User: The target is TusB, a bacterial sulfurtransferase complex subunit: MKVLHIIKKTNDTYAWEAALRQREKKDGQVLVLLLHDAVLASGPVDADGVFACRDDVAARGVKTKAQLVGYEEIVKMLLEADSVVCW

The starting design is an antibody Fv: VH: EVQLVQSGAEVKKPGSSVKVSCKASGGTLSNYHLSWVRQAPGQGLEWMGGYIEIIDYTNYAQKFQGRVTITADESTSTAYMELSSLRSEDTAVYYCARNGTTYDGGSGYKPNVFPYWGQGTLVTVSS VL: DIQMTQSPSSLSASVGDRVTITCRASQSISKKLNWYQQKPGKAPKLLIYDASKLQSGVPSRFSGSGSGTDFTLTISSLQPEDFATYYCQQGRSGDLTFGQGTKLEIK

The two are predicted to dock like this:
Amino acid sequence: MKVLHIIKKTNDTYAWEAALRQREKKDGQVLVLLLHDAVLASGPVDADGVFACRDDVAARGVKTKAQLVGYEEIVKMLLEADSVVCW
Amino acid sequence: EVQLVQSGAEVKKPGSSVKVSCKASGGTLSNYHLSWVRQAPGQGLEWMGGYIEIIDYTNYAQKFQGRVTITADESTSTAYMELSSLRSEDTAVYYCARNGTTYDGGSGYKPNVFPYWGQGTLVTVSS
Amino acid sequence: DIQMTQSPSSLSASVGDRVTITCRASQSISKKLNWYQQKPGKAPKLLIYDASKLQSGVPSRFSGSGSGTDFTLTISSLQPEDFATYYCQQGRSGDLTFGQGTKLEIK
């Protein structure tokens, strides 16, 4: 089972805790996608399965250790997921 | 619950363009995927293109590439589909369709699953 | 594009019959297959999503199964209101495609 968590807000600790807790259960693959202001995040952005929208990062002029993804890959992630959770 | 209301029927001449609107109301109006689907008389459903609001991304079926333009006005919660260079085979009912929405701290949604449909807009292309 | 082929293109059946409609994808779509019912003059109505999940408000006589390329919609005991056209739709790729439809008629 593949679950995609979409985080859109800076410092959304509930979203991060929910995604990490679900990953600990090892019921499948858990991915995190950072959009909008979440790309400014202070969480574990360099962990495996954490991605950031390239355009949102560029628009905010920031550097991130998260793996950057463009529109084509984001669409693929949305469509391949068994469940998408939007925070 | 999301409701989709489309603009009224149109009669067009070959070579002209048509712009159909789809206004969303009720429920959560963000985090959506919207598709335009047409149906010629007595024929099946044909996907024309879609809009993924989360990333502001539009894609088109290859058949309609270059003739179709999909736009959205978020201030009025209205999407538009414009089809240019009309011909008689473009006579069809045009639908907007939208995925289920979520609006509560992390509820999931279903991309490319369309529980919500507009009432349809008949576009007739004749000389 | 992922091509979706439905079988049969039409069928006749009686109230109370068990009806099976199939849908084949030209490449694997995992379980990303939805079923819609459409009556004349009406918009399509979602019945089944993700191959086998029943949409809210849809009678339990409708069921779906399949994964990969081969999918089935089953109506366990046909009712008068079930005479309609049925479409499958893949949601695996960004370019959506529908099957050509299966018209279910009263015998």

How does it sit on the target?

Reply: The heavy chain (HC) covers a hydrophobic surface. HC Ile52, Ile55 and Tyr57 lie against target Leu35, Tyr71, Ile74 and Val75, while HC Tyr109 pairs with a target strand at Val84. The light chain (LC) meets target Glu80 and Ala81. Numbering is sequential along each chain. All structures and outcomes here are computed predictions about the interface, not measurements.

User: For the first round, tell me whether HC P111V affects binding.

Reply: It seems to: predicted binding improves. Proline touches target Leu79, while valine also reaches Leu78 on the same helix. That wider hydrophobic contact probably outweighs HC Ile52 leaving target Val75 and HC Tyr109 losing its backbone hydrogen bond. This becomes the working design, the basis for comparison until something beats it.

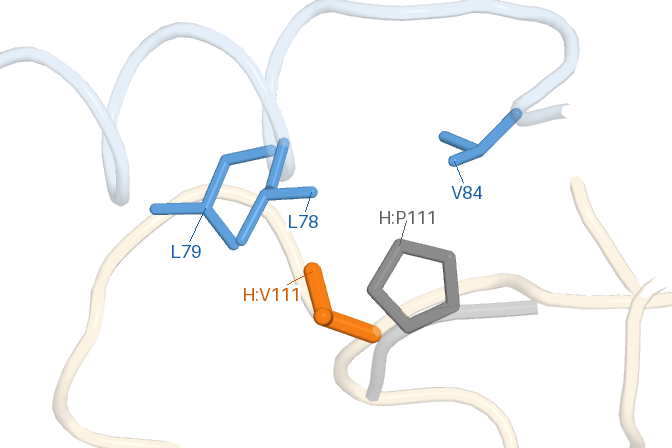
HC P111V near target Leu78, Leu79 and Val84, with the old side chain gray, the new orange and target residues blue. Throughout, dashed lines are the polar contacts of just the one model drawn; the text goes by what most predictions agree on, which may be fewer bonds.

User: What do HC I52P and Y57L do to affinity?

Reply: They lower predicted affinity sharply. HC Ile52 and Tyr57 rest on target Leu78 and Val75, respectively. Proline may distort the loop and leucine may cover less surface, but the variant cannot be placed reliably, so its contacts are unknown.

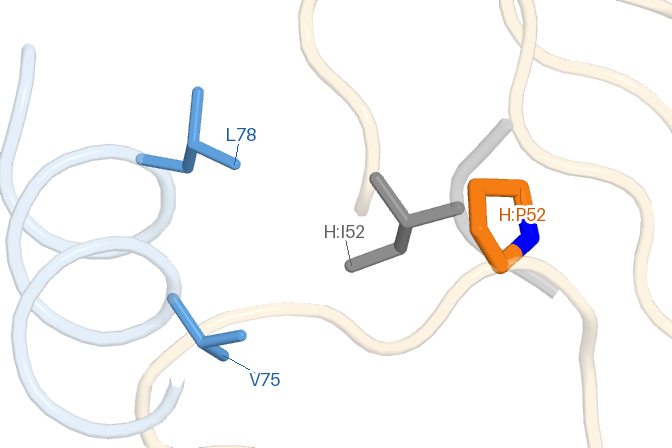
HC I52P, overlaid on the earlier pose, near target Val75 and Leu78.

User: Can HC T102P with LC G91S be regarded as beneficial?

Reply: No, the pair is predicted to be detrimental. HC Thr102 touches target Val85 and hydrogen-bonds to the Cys86 backbone, whereas proline holds no lasting contact. LC position 91 grazes target Leu79 either way, making the lost threonine the likelier cause.

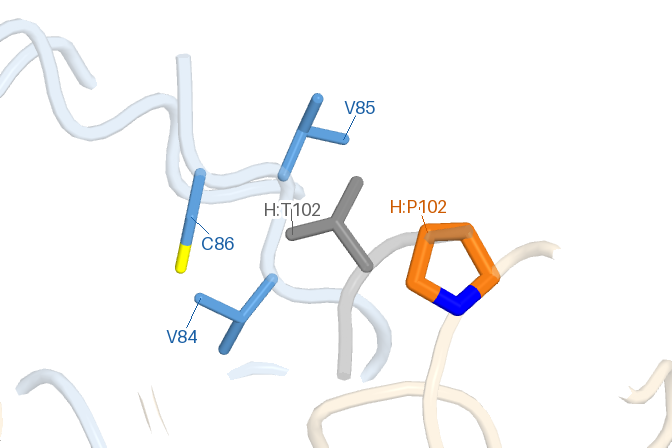
HC T102P near target Val84, Val85 and Cys86.

User: True or false: with HC N31D, the binder no longer binds as well as the working design.

Reply: True, it is predicted to bind less well. A hydrogen bond to target Lys8 becomes a salt bridge, contact with Cys86 persists, and HC Tyr109 regains its backbone bond. These contacts don't explain the decline.

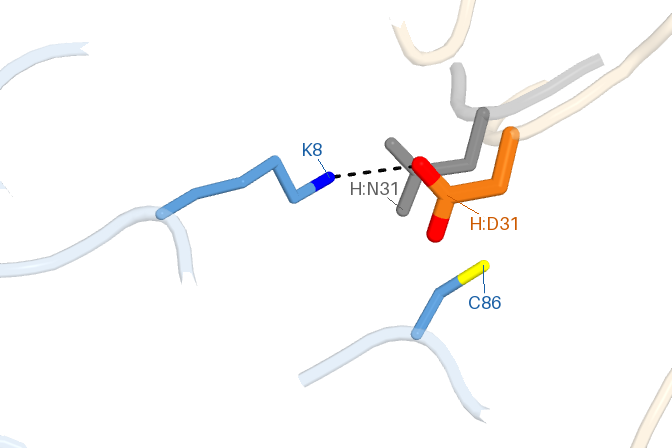
HC N31D near target Lys8 and Cys86.

User: Tell me whether HC I54W affects binding.

Reply: It seems to: modelled binding weakens greatly. Isoleucine touches target Ile6, and tryptophan adds Leu78 and Cys86, but HC Ile55 loses target Tyr71. The bulky ring may disturb its neighbor's fit.

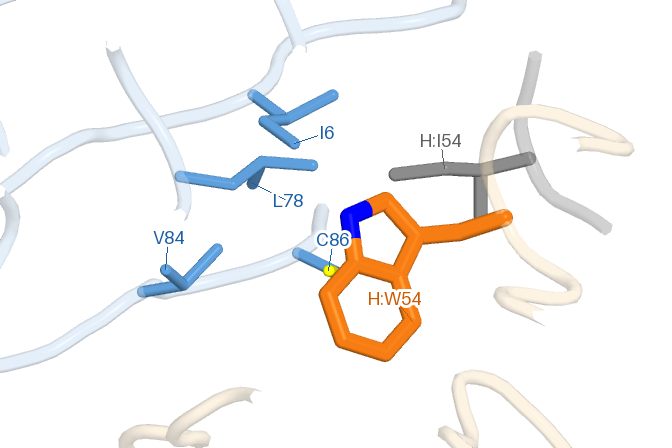
HC I54W near target Ile6, Leu78, Val84 and Cys86.

User: What do HC G105R and N112G do to affinity?

Reply: They raise predicted affinity, and both join the working design. Where glycine has no stable contact, HC Arg105 forms a salt bridge with target Asp12 and lies against Trp87. HC Gly106 and Tyr109 gain backbone bonds to the target strand, though HC Asn31 loses its bond to target Lys8. HC position 112 only brushes target Leu79 throughout, so arginine may matter more, but this round doesn't separate them.

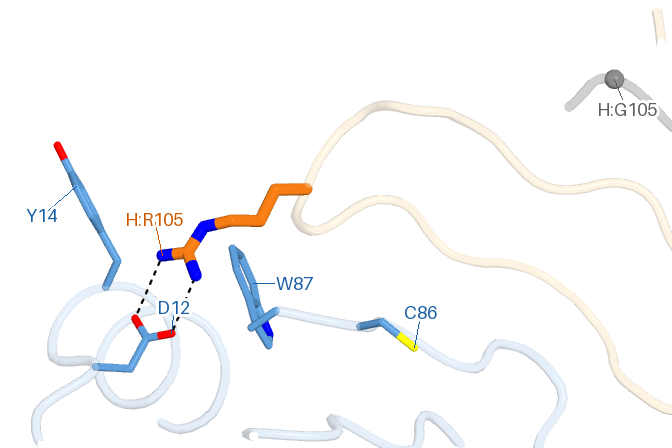
HC G105R, with the old binder overlaid on the new pose, near target Asp12, Tyr14, Cys86 and Trp87.

User: Can LC K31Y be regarded as beneficial?

Reply: No, it is computed to be inconsequential and is not kept. Lysine has no steady partner, while tyrosine touches and hydrogen-bonds to target Asp82. That bond may merely replace one with water.

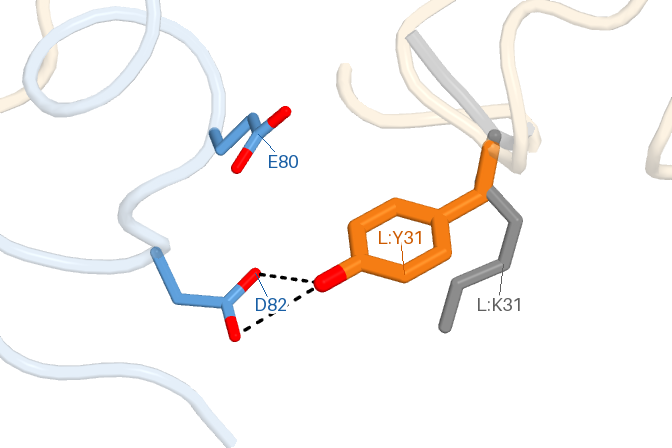
LC K31Y near target Glu80 and Asp82.

User: True or false: with LC D50R and R92K, binding falls below the working design's.

Reply: False; it is predicted to bind about as well. LC Arg50 replaces a like-charge approach to target Asp82 with a salt bridge. LC Lys92 keeps arginine's bridge to target Glu80 but not its packing, and HC Lys110 loses its bond to the target's Asp82 backbone. Gains and losses may cancel, and neither substitution stays.

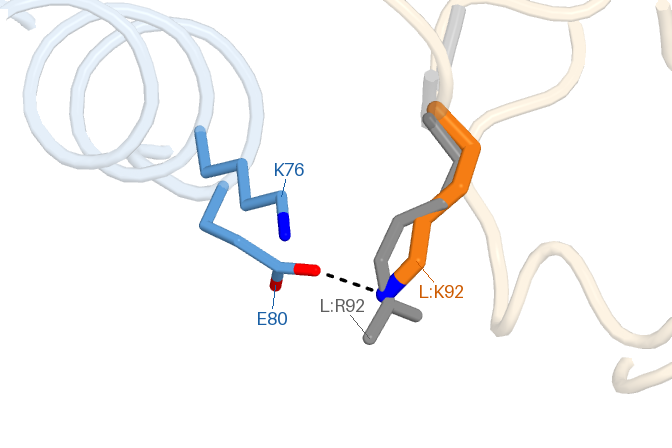
LC R92K near target Lys76 and Glu80.

User: Tell me whether HC G108A affects binding.

Reply: It doesn't appear to in the predictions. Like glycine, alanine only skims target Ser83, Val84 and Val85, so the added methyl apparently finds little to grip. Glycine stays.

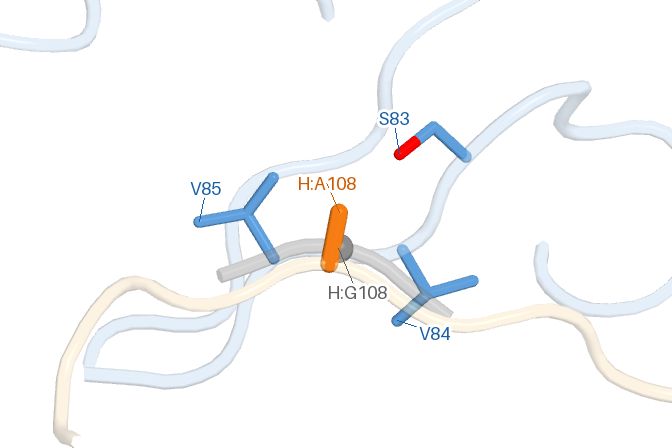
HC G108A near target Ser83, Val84 and Val85.

User: What do HC I55H and LC K32R do to affinity?

Reply: They lower expected affinity considerably. Histidine keeps target Tyr71 and Ile74 but loses Leu35, and HC Ile52 leaves target Leu78. LC Arg32 shifts lysine's hydrogen bond from the target's Glu80 backbone to Leu79 and gives up the Asp82 salt bridge. A polar ring on a greasy patch and the lost charge pair could both contribute.

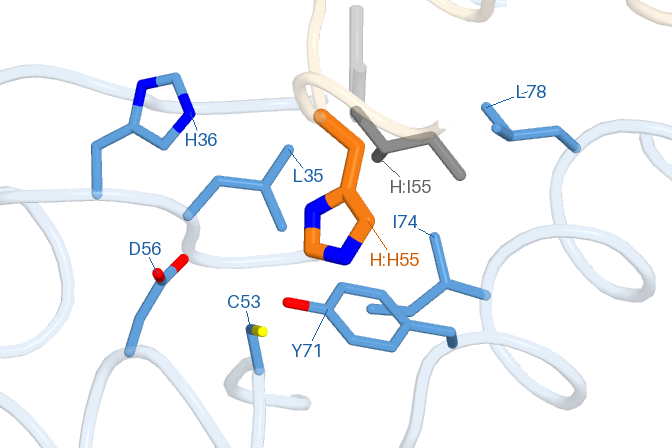
HC I55H near target residues including Leu35, Tyr71, Ile74 and Leu78.

User: Can HC Y103E with Y109F be regarded as beneficial?

Reply: Yes, the pair is predicted to be beneficial and enters the working design. HC position 103 has no settled contact before or after. Phenylalanine retains tyrosine's backbone bond to target Val84 and its packing against Val84 and Cys86, so the hydroxyl looks dispensable. Elsewhere, HC Ile54 and Gly106 lose contacts, leaving the gain unexplained.

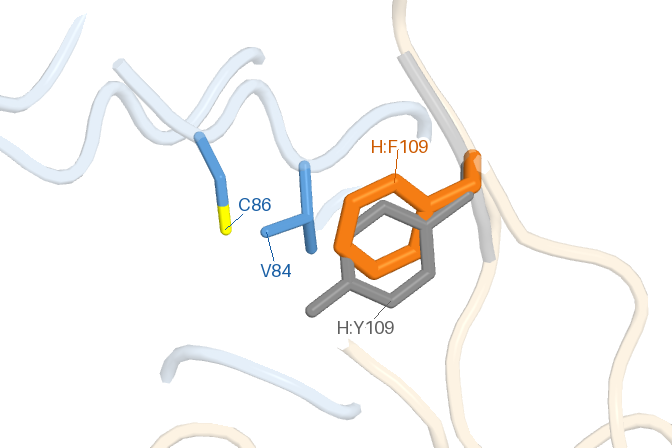
HC Y109F near target Val84 and Cys86.

User: True or false: with HC N31T and F109M, the binder no longer binds as well.

Reply: True, predicted binding is weaker. Threonine touches target Cys86 as asparagine does. Methionine keeps the ring's contact with target Val84 but loses Cys86, suggesting that a flexible chain covers this strand less well, although neither substitution is tested alone.

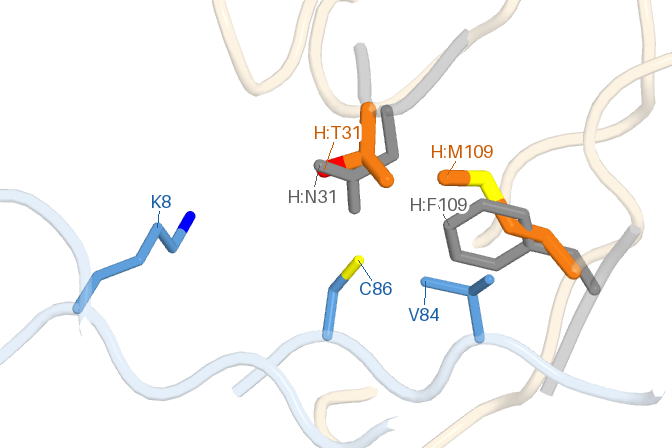
HC F109M and N31T near target Lys8, Val84 and Cys86.

User: Tell me whether HC N31S and R105S affect binding.

Reply: They seem to: computed binding weakens markedly. HC Ser105 loses arginine's hold on target Asp12 and Trp87, and HC Ser31 scarcely reaches target Cys86. HC Phe109's backbone bond and LC Lys32's salt bridge also go. Serine is plausibly too short at either site.

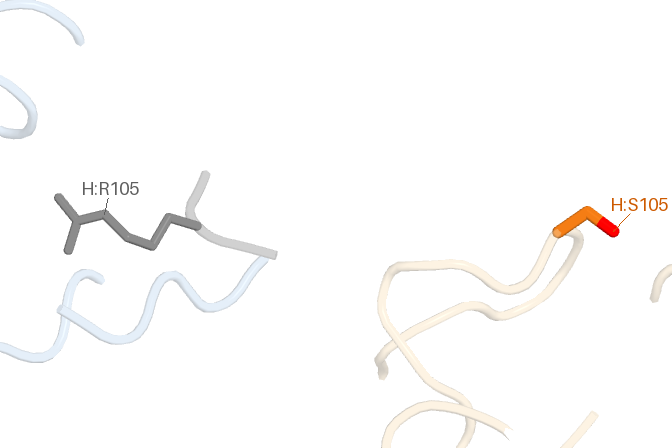
HC R105S, with the old binder overlaid on the new pose and no target residue near enough to draw.

User: What do HC I55K and K110N do to affinity?

Reply: They lower predicted affinity steeply. HC Lys55 still meets target Leu35, Tyr71 and Ile74, but probably pays for burying a charge among them. HC Asn110 also loses lysine's hydrogen bond to the target's Asp82 backbone, so both may share the blame.

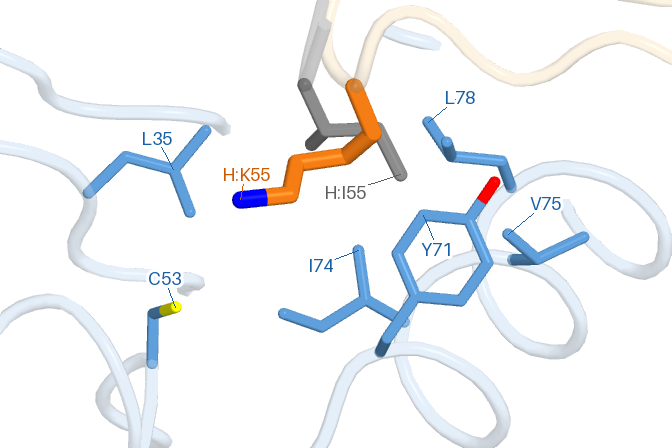
HC I55K near target residues including Leu35, Tyr71, Ile74 and Val75.

User: Can HC S107T with LC R92H be regarded as beneficial?

Reply: No, the modelled effect is inconsequential, and neither is kept. HC position 107 still only grazes the target strand. Histidine loses arginine's salt bridge to target Glu80 but also escapes the like charge of Lys76, which may compensate.

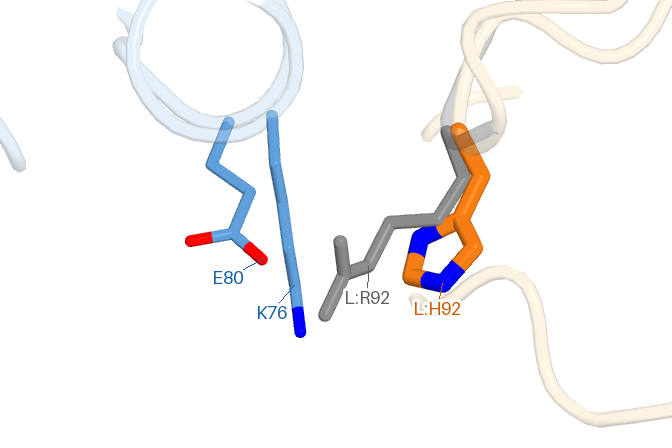
LC R92H near target Lys76 and Glu80.

User: True or false: with HC R105N and G108K, binding falls below the working design's.

Reply: True, it is predicted to bind far less well. HC Lys108 packs against target Val85, which glycine only skims, but HC Asn105 holds neither Asp12 nor Trp87 on the target. As in the round with serine, losing arginine is the likely cost.

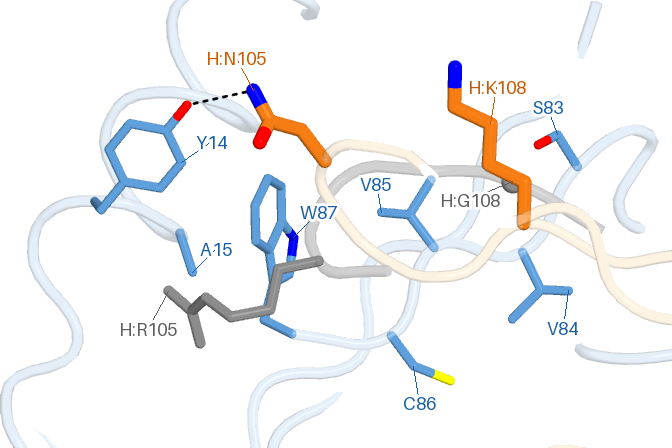
HC R105N and G108K near target residues including Tyr14, Val85 and Trp87.

User: Tell me whether HC F109D and G112Q affect binding.

Reply: They seem to: predicted binding weakens greatly. Aspartate preserves the backbone bond to target Val84 but loses the ring's packing against Val84 and Cys86. Glutamine touches target Leu79 more fully than glycine, so a charge replacing the ring on this nonpolar surface is the stronger suspect.

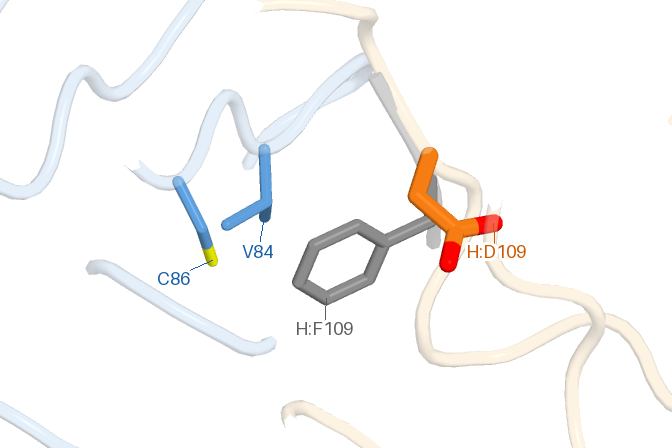
HC F109D near target Val84 and Cys86.

User: What do HC G108T and V111T do to affinity?

Reply: They lower computed affinity. HC Thr108 gains packing against target Val85. HC Thr111 keeps valine's contact with target Leu78 and adds hydrogen bonds to the Leu78 and Leu79 backbone. The contacts don't explain the drop, though stripping water from the hydroxyls may be costly.

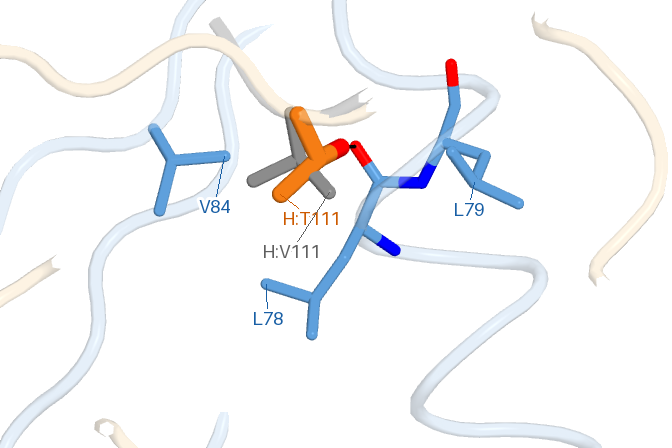
HC V111T near target Leu78, Leu79 and Val84.

User: Which design comes out best overall?

Reply: The one carrying HC Y103E, G105R, Y109F, P111V and N112G, with the LC unchanged. It is predicted to bind far better than the start, with a confidently modelled interface.

Its sequence is: VH: EVQLVQSGAEVKKPGSSVKVSCKASGGTLSNYHLSWVRQAPGQGLEWMGGYIEIIDYTNYAQKFQGRVTITADESTSTAYMELSSLRSEDTAVYYCARNGTTEDRGSGFKVGVFPYWGQGTLVTVSS VL: DIQMTQSPSSLSASVGDRVTITCRASQSISKKLNWYQQKPGKAPKLLIYDASKLQSGVPSRFSGSGSGTDFTLTISSLQPEDFATYYCQQGRSGDLTFGQGTKLEIK

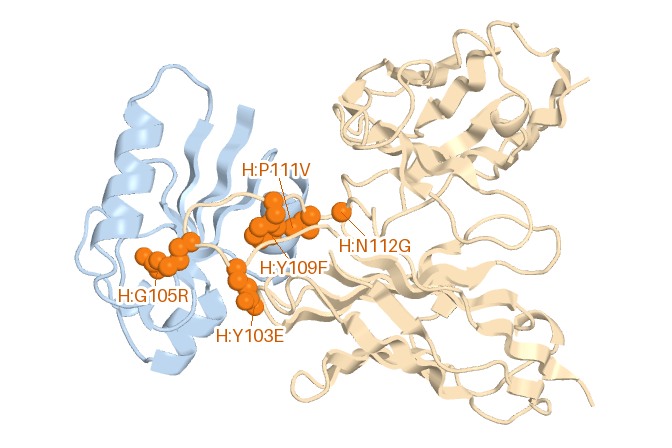
The final complex, with the target pale blue, the binder pale orange and side chains that differ from the start as orange spheres.

User: What does this target want from a binder?

Reply: The predictions favor a hydrophobic center with charged partners around it. On the target's helix and nearby Leu35, that means isoleucine at HC 52 and 55, tyrosine at HC 57 and valine at HC 111, the only gain traced to a single substitution. Along the target strand, they favor an aromatic ring at HC 109, covering target Val84 and Cys86 while the backbones pair.

Around that center, they favor HC Arg105, whose length and charge suit target Asp12 and Trp87, and keeping HC Lys110 and LC Lys32 beside target Asp82. Extra polar contacts to that aspartate bring no evident gain.

They disfavor polar or charged residues at HC 55, 109 and 111, short side chains at HC 105, tryptophan at HC 54, aspartate at HC 31 and proline at HC 52 or 102, though most of these lessons rest on paired substitutions. Overall, the predictions favor preserving hydrophobic fit over simply adding hydrogen bonds.